Biochemist: The target is a heme-binding protein from Rhodobacterales: MQFEIAKALGEAALSQADQHQLPPLAIVILDAGGLIKFAATQDGAGSLRHPIALAKANAAIGMGMSTRQLYALFEQGVLPDRFATSISTVSTQGFAPQPGGELTRKAGVTLGSIGISGASSDQDEAVAIESLRNLGLAS

The starting nanobody, numbered sequentially along its chain, is: EVQLVESGGGLVQPGGSLRLSCAASGGTSDTDDAGWFRQAPGKEREFVAAIFWGIGYRAYADSVKGRFTISADNSKNTAYLQMNSLKPEDTAVYYCAKFGSEYPFDWGQGTLVTVSS

Backbone model:
């Protein structure tokens, strides 16, 4: 993930949040190695928005799947709850298997991930997906 | 899109064994992780087994623990389910899924396993 791509993606997500008049969001964008390339927290966001956004982005890049799919694996009993708590104990960037974390891909290559927190998980996910689609980073 | 072809099903007596294969082709996925699910007539599709390569983890439904073993050959994009000590309640159509691909999954045709005397 180059910084200029991460910046453009982060600004697209902020624009989507404003367009839909969402509650204040936190946005975190990681490269393929889990390094933060862009982070933003809108005015009025609570103190847990950034940590949760980071944990969603980290879960997506670490597991190689959207946090929607990851959430479904926990709900279906494929992954037990103790799996998430174990990762959360050892990961410095956290692990949040709830919708709103997405992989960034270009031409079939994974560049990193985006994590969003602040609205409902469905709304966080919608912002991530639309921003990726608008920039050609969804696949 | 990822295309999945299940094979290896058949008719077997209780206590018998079968090995299922799932060959993946096409599409993109960020992981080699895969799983097996099954659906008996009139029932919902249920989880059977999964393998998560990046974290070195295998998961099994309680009903199959100790009897079924999931494995994979990533050089062939193929996952396997070794089913031992088969019981009549294991009768189902078995489906595989490739994780990290599109979700919800595009389920293939599956492979039928019938365990009967």
């Amino acid at each position: 993930m180059q910084f200029e791509i991460a910046k453009a993606l982060g600004e697209a997500a902020l624009s989507q949040a404003d367009q839909h008049q969402l509650p204040p969001l936190a946005i975190v964008i990681l490269d393929a190695g889990g390094l933060i390339k862009f982070a933003a927290t809108q005015d009025g966001a609570g103190s847990l928005r950034h940590p949760i956004a980071l944990a969603k982005a980290n879960a997506a890049i670490g597991m190689g799947m959207s946090t929607r799919q990851l959430y479904a694996l926990f709900e279906q009993g494929v992954l037990p709850d103790r799996f998430a708590t174990s990762i959360s104990t050892v990961s410095t960037q956290g692990f949040a298997p709830q919708p709103g974390g997405e992989l960034t891909r270009k031409a079939g290559v994974t560049l990193g991930s985006i994590g969003i927190s602040g609205a409902s998980s469905d709304q966080d996910e919608a912002v991530a997906i639309e921003s990726l689609r608008n920039l050609g980073l969804a696949s | 899109e990822v295309q999945l072809v299940e094979s290896g099903g058949g008719l077997v007596q209780p206590g018998g064994s079968l090995r299922l294969s799932c060959a993946a082709s096409g599409g993109t996925s960020d992981t080699d992780d895969a799983g097996w699910f099954r659906q008996a007539p009139g029932k919902e599709r249920e989880f059977v087994a999964a393998i998560f390569w990046g974290i070195g983890y295998r998961a099994y439904a309680d009903s199959v623990k100790g009897r079924f073993t999931i494995s994979a050959d990533n050089s062939k994009n193929t996952a396997y389910l070794q089913m031992n000590s088969l019981k009549p309640e294991d009768t189902a159509v078995y489906y595989c899924a490739k994780f990290g691909s599109e979700y919800p999954f595009d389920w293939g045709q599956g492979t039928l396993v019938t365990v009967s005397s």

Structural biologist: Every structure and outcome here is computed, not measured.

Biochemist: How is the D30N+G100V mutant classified?

Structural biologist: As affinity-reducing, by prediction. D30 in CDR1 forms a salt bridge with target R105 and a hydrogen bond with T110; neutral N30 makes neither. V100 in CDR3 keeps glycine's backbone hydrogen bond to target Q69. The lost charge may matter, but the substitutions aren't separated.

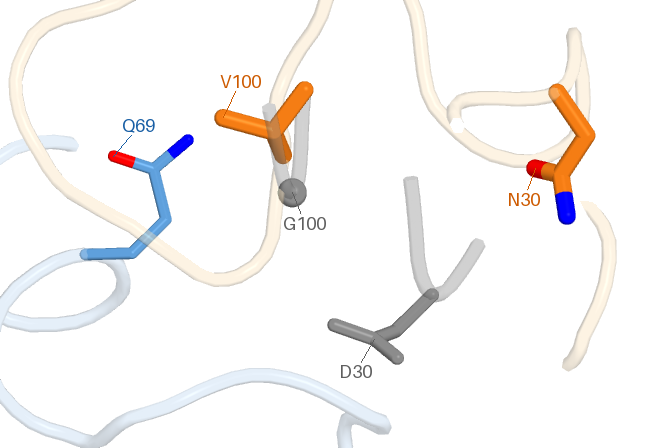
D30N+G100V near target Q69, with the old binder overlaid on the new pose, old side chains gray, new ones orange and target residues blue. Dashes in these pictures mark polar contacts in a single prediction; the discussion ignores those that don't recur across predictions.

Biochemist: What is the effect of T28A+F52Y+G100Y?

Structural biologist: Strongly unfavourable for predicted binding, with no reliable docking. T28 only grazes the target, but F52 in CDR2 rests against its hydrophobic L73, V78 and L79. A hydroxyl may suit that patch poorly, or tyrosine may crowd position 100.

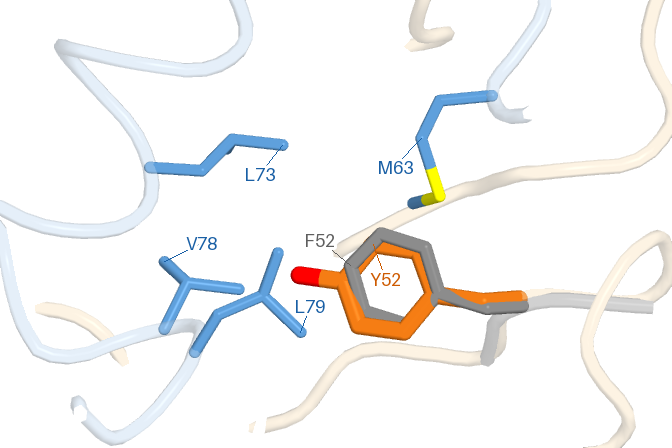
F52Y overlaid on the earlier pose, with target M63, L73, V78 and L79.

Biochemist: What should I expect from I55F+G100I+Y103A+F105L?

Structural biologist: Greatly diminished predicted binding, and no trustworthy pose. Originally, I55 lies against target M63 and F83, while CDR3's Y103 and F105 cover the helix around target Q69. Reshaping both areas together leaves the culprit unclear.

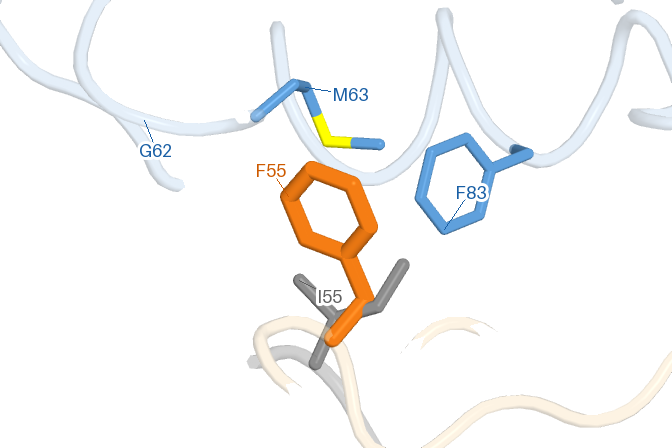
I55F overlaid on the earlier pose, with target G62, M63 and F83.

Biochemist: Does I55G+Y57V+G100D+S101G reduce binding?

Structural biologist: Yes, sharply in the prediction, and its placement is uncertain. Y57 in CDR2 lies across target L79, P80 and F83. Shrinking it along with I55 probably strips away hydrophobic cover, though positions 100 and 101, whose backbones bond to target Q69, change too.

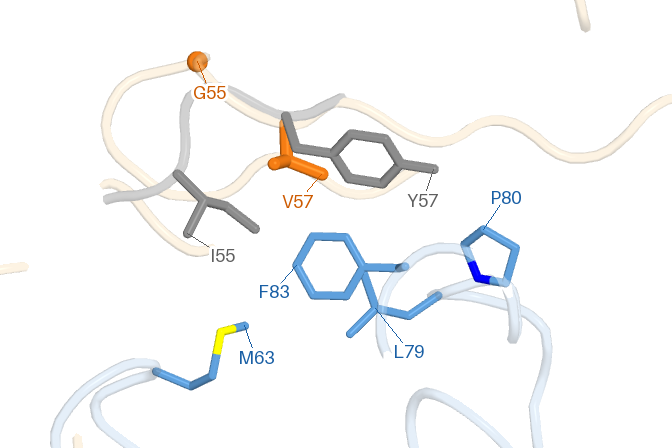
Y57V and I55G overlaid on the earlier pose, with target M63, L79, P80 and F83.

Biochemist: How would you class D33G+I55V?

Structural biologist: Strongly affinity-reducing, as modelled, without a dependable pose. CDR1's D33 only brushes target M63 and M65, and valine is just one carbon shorter than I55. The contacts don't explain so large a drop.

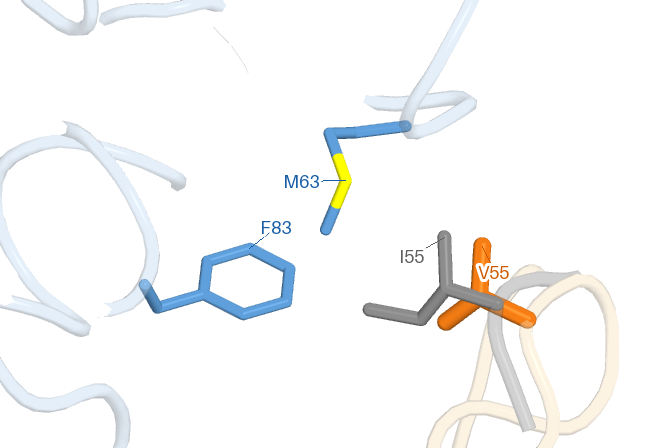
I55V overlaid on the earlier pose, with target M63 and F83.

Biochemist: What does D30E+T31I+D32V+P104L do?

Structural biologist: It is favourable: predicted binding improves, making this the best design so far. Unlike proline, L104 in CDR3 reaches target R68 and Q69, and its backbone hydrogen-bonds to Q69. Leucine supplies the backbone NH that proline lacks, which may help. The new CDR1 residues make no lasting contact, so the salt bridge goes, and binder Y103 also lets go of the helix.

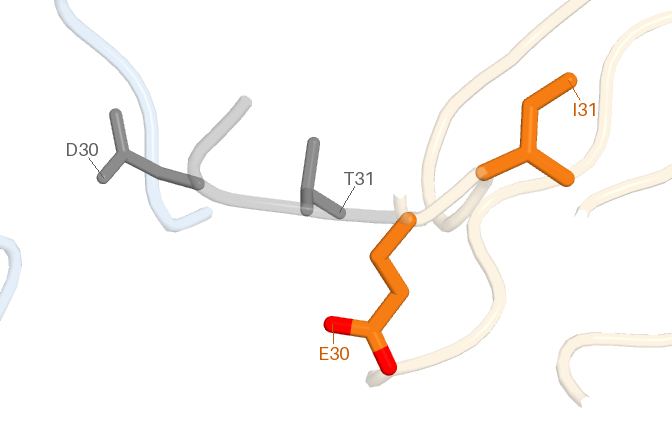
D30E and T31I, with the old binder overlaid on the new pose and no target residue close enough to draw.

Biochemist: Building on that, what is expected of A59S+Y103R?

Structural biologist: Enhanced binding is expected, and both are kept. A59 in CDR2 merely skims target V78, whereas serine's small hydroxyl hydrogen-bonds to its backbone. That is the likelier contributor, since binder position 103 has no persistent contact before or after.

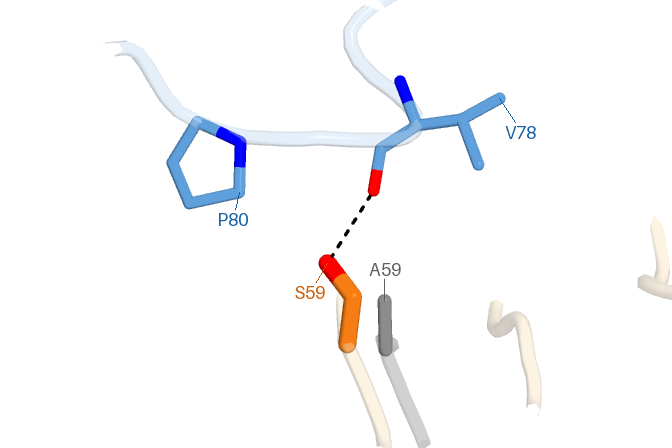
A59S with target V78 and P80.

Biochemist: Does D33G+W53F+F99I reduce binding?

Structural biologist: No, it increases predicted binding, and all three carry forward. G33 gives up aspartate's contact with target M65, I99 loses phenylalanine's hold on target L73 and V78, and position 53 stays unengaged. Elsewhere, E30 gains a salt bridge to target R105 and V32 meets target G64. Perhaps smaller side chains let CDR1 settle closer.

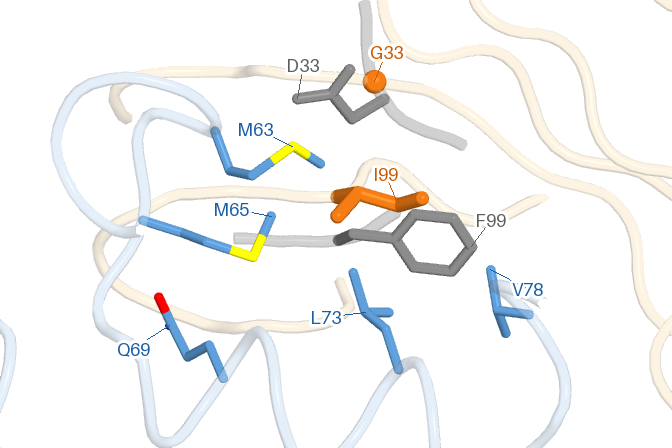
F99I and D33G with target M63, M65, Q69, L73 and V78.

Biochemist: Which class does I55V+F105Y fall into?

Structural biologist: Affinity-enhancing, by prediction, so it becomes the best design so far. Binder Y105 keeps the ring against target L73 and Q76 and adds a hydrogen bond to Q76, a plausible gain. V55 retains target F83 but loses M63. D33G and I55V, unfavourable as a pair earlier, are now both present, so context seems to matter.

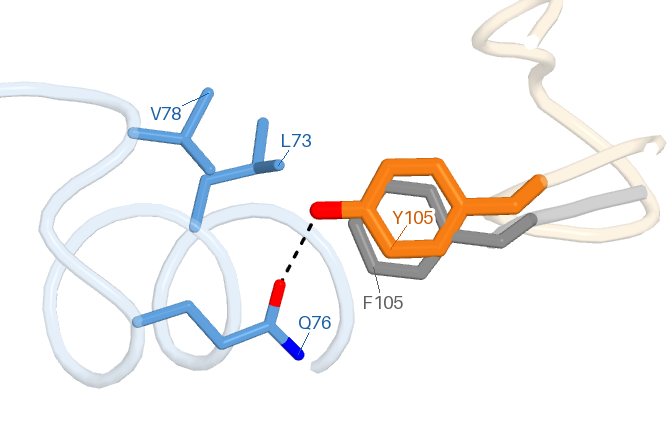
F105Y with target L73, Q76 and V78.

Biochemist: How would you characterise G54L+I99M+S101T+E102L?

Structural biologist: Favourable for computed binding, and all four stay. L54 reaches target M63, which glycine did not, and flexible M99 reaches target L73. T101 trades serine's bonds with target Q69 and R105 for one to the G64 backbone, and nestles against target L103 and R105. L102 sacrifices glutamate's salt bridge to R105 and its backbone bond to Q69, which G100 now engages. Better nonpolar packing may outweigh those losses.

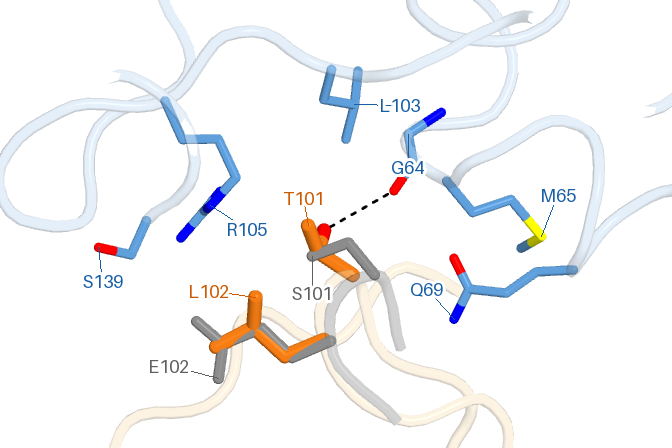
S101T and E102L with target G64, M65, Q69, L103, R105 and S139.

Biochemist: And the expectation for Y57D+R103P?

Structural biologist: Much weaker predicted binding, with no credible pose. Aspartate replaces the ring covering target L79, P80 and F83 with a small charged group, probably a poor match. Binder R103 hardly reaches target Q69, but proline could distort CDR3.

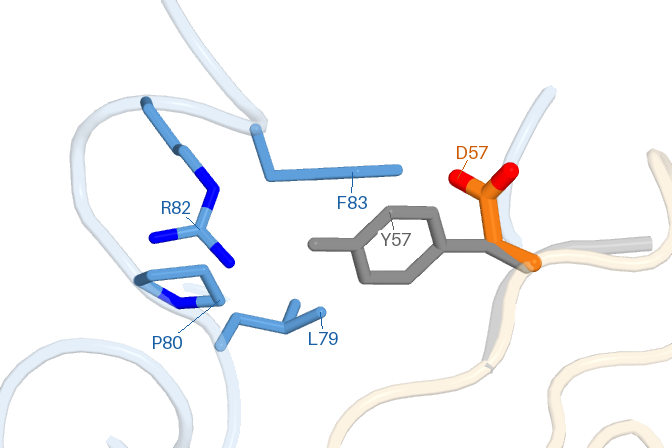
Y57D overlaid on the earlier pose, with target L79, P80, R82 and F83.

Biochemist: Does L54S+Y57M+T101L weaken binding?

Structural biologist: Yes, heavily in the model, and the docking is unreliable. Serine lacks L54's nonpolar reach toward target M63, methionine lacks Y57's flat ring, and leucine lacks T101's hydroxyl beside target G64. Any of these could contribute.

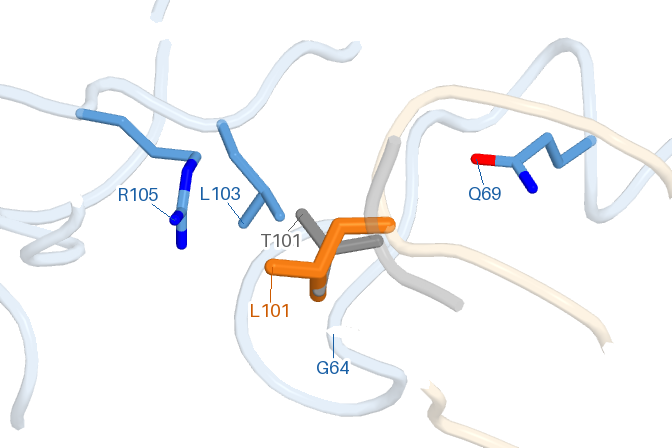
T101L with target G64, Q69, L103 and R105.

Biochemist: How do you classify E30L+Y105M?

Structural biologist: Affinity-reducing, as predicted. L30 cannot form the salt bridge to target R105. M105 only grazes target L73 and Q76, losing tyrosine's hydrogen bond. Nearby, the binder's bonds from G100 to target Q69 and T101 to target G64 also go, though T101 gains one to R105. Either substitution could be responsible.

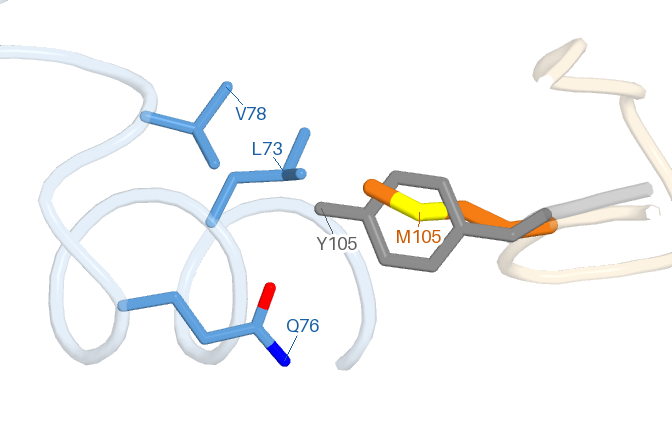
Y105M with target L73, Q76 and V78.

Biochemist: What is the effect of V32G+F52Y+Y57N+L104I?

Structural biologist: Very unfavourable: predicted binding suffers and no convincing pose emerges. Beforehand, V32 touches target G64, and L104 lies against target Q69 and L73. Both CDR2 rings on the hydrophobic patch become more polar or are lost, which I suspect matters, though neither change is isolated.

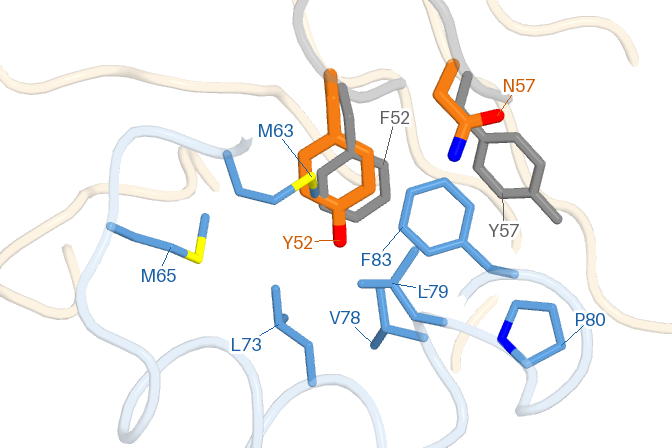
F52Y and Y57N overlaid on the earlier pose, with target M63, M65, L73, V78, L79, P80 and F83.

Biochemist: What is expected from S59T+R103L?

Structural biologist: Greatly diminished binding, by prediction. T59 loses serine's hydrogen bond to the target V78 backbone, perhaps because its extra methyl misorients the hydroxyl. Binder position 103 loses only a faint touch on target Q69. These changes hardly explain the size of the drop.

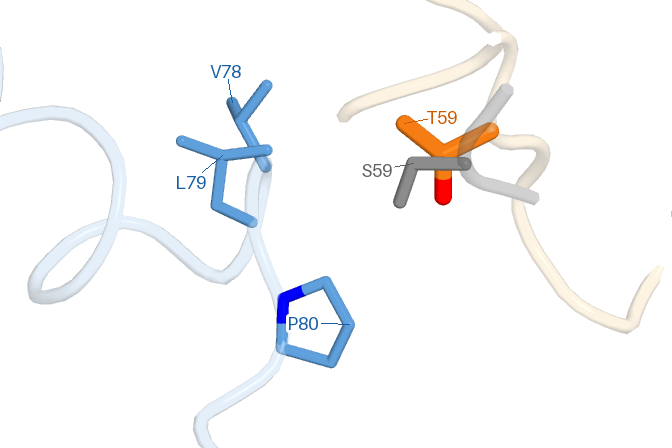
S59T with target V78, L79 and P80.

Biochemist: Which design is best overall?

Structural biologist: The one reached with G54L+I99M+S101T+E102L, confidently modelled and predicted to bind far better than the start: EVQLVESGGGLVQPGGSLRLSCAASGGTSEIVGAGWFRQAPGKEREFVAAIFFLVGYRSYADSVKGRFTISADNSKNTAYLQMNSLKPEDTAVYYCAKMGTLRLYDWGQGTLVTVSS

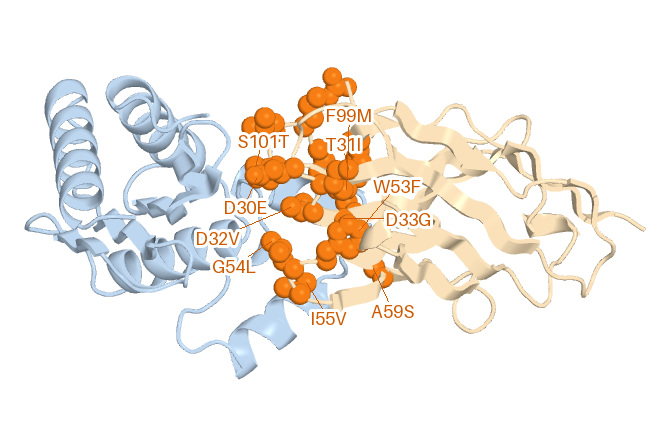
The final complex, with the target pale blue, the binder pale orange and side chains differing from the start as orange spheres.

Biochemist: What does this target want from a binder?

Structural biologist: The predictions favor hydrophobic cover for its M63, L73, V78, L79, P80 and F83. The binder supplies it through aromatic F52 and Y57, framework F37 and F47, and nonpolar L54, V55, M99 and L104. Around that, they favor well-placed polar partners: S59 for the target's V78 backbone, T101 for its G64 backbone, Y105 for its Q76, the G100 backbone for its Q69, and an acid at position 30 for its R105.

They argue against replacing Y57, adding a hydroxyl to F52, enlarging G100 or S59, and removing the acid at 30 or the ring at 105. Each of those changes comes bundled with others, so the individual warnings remain inferences.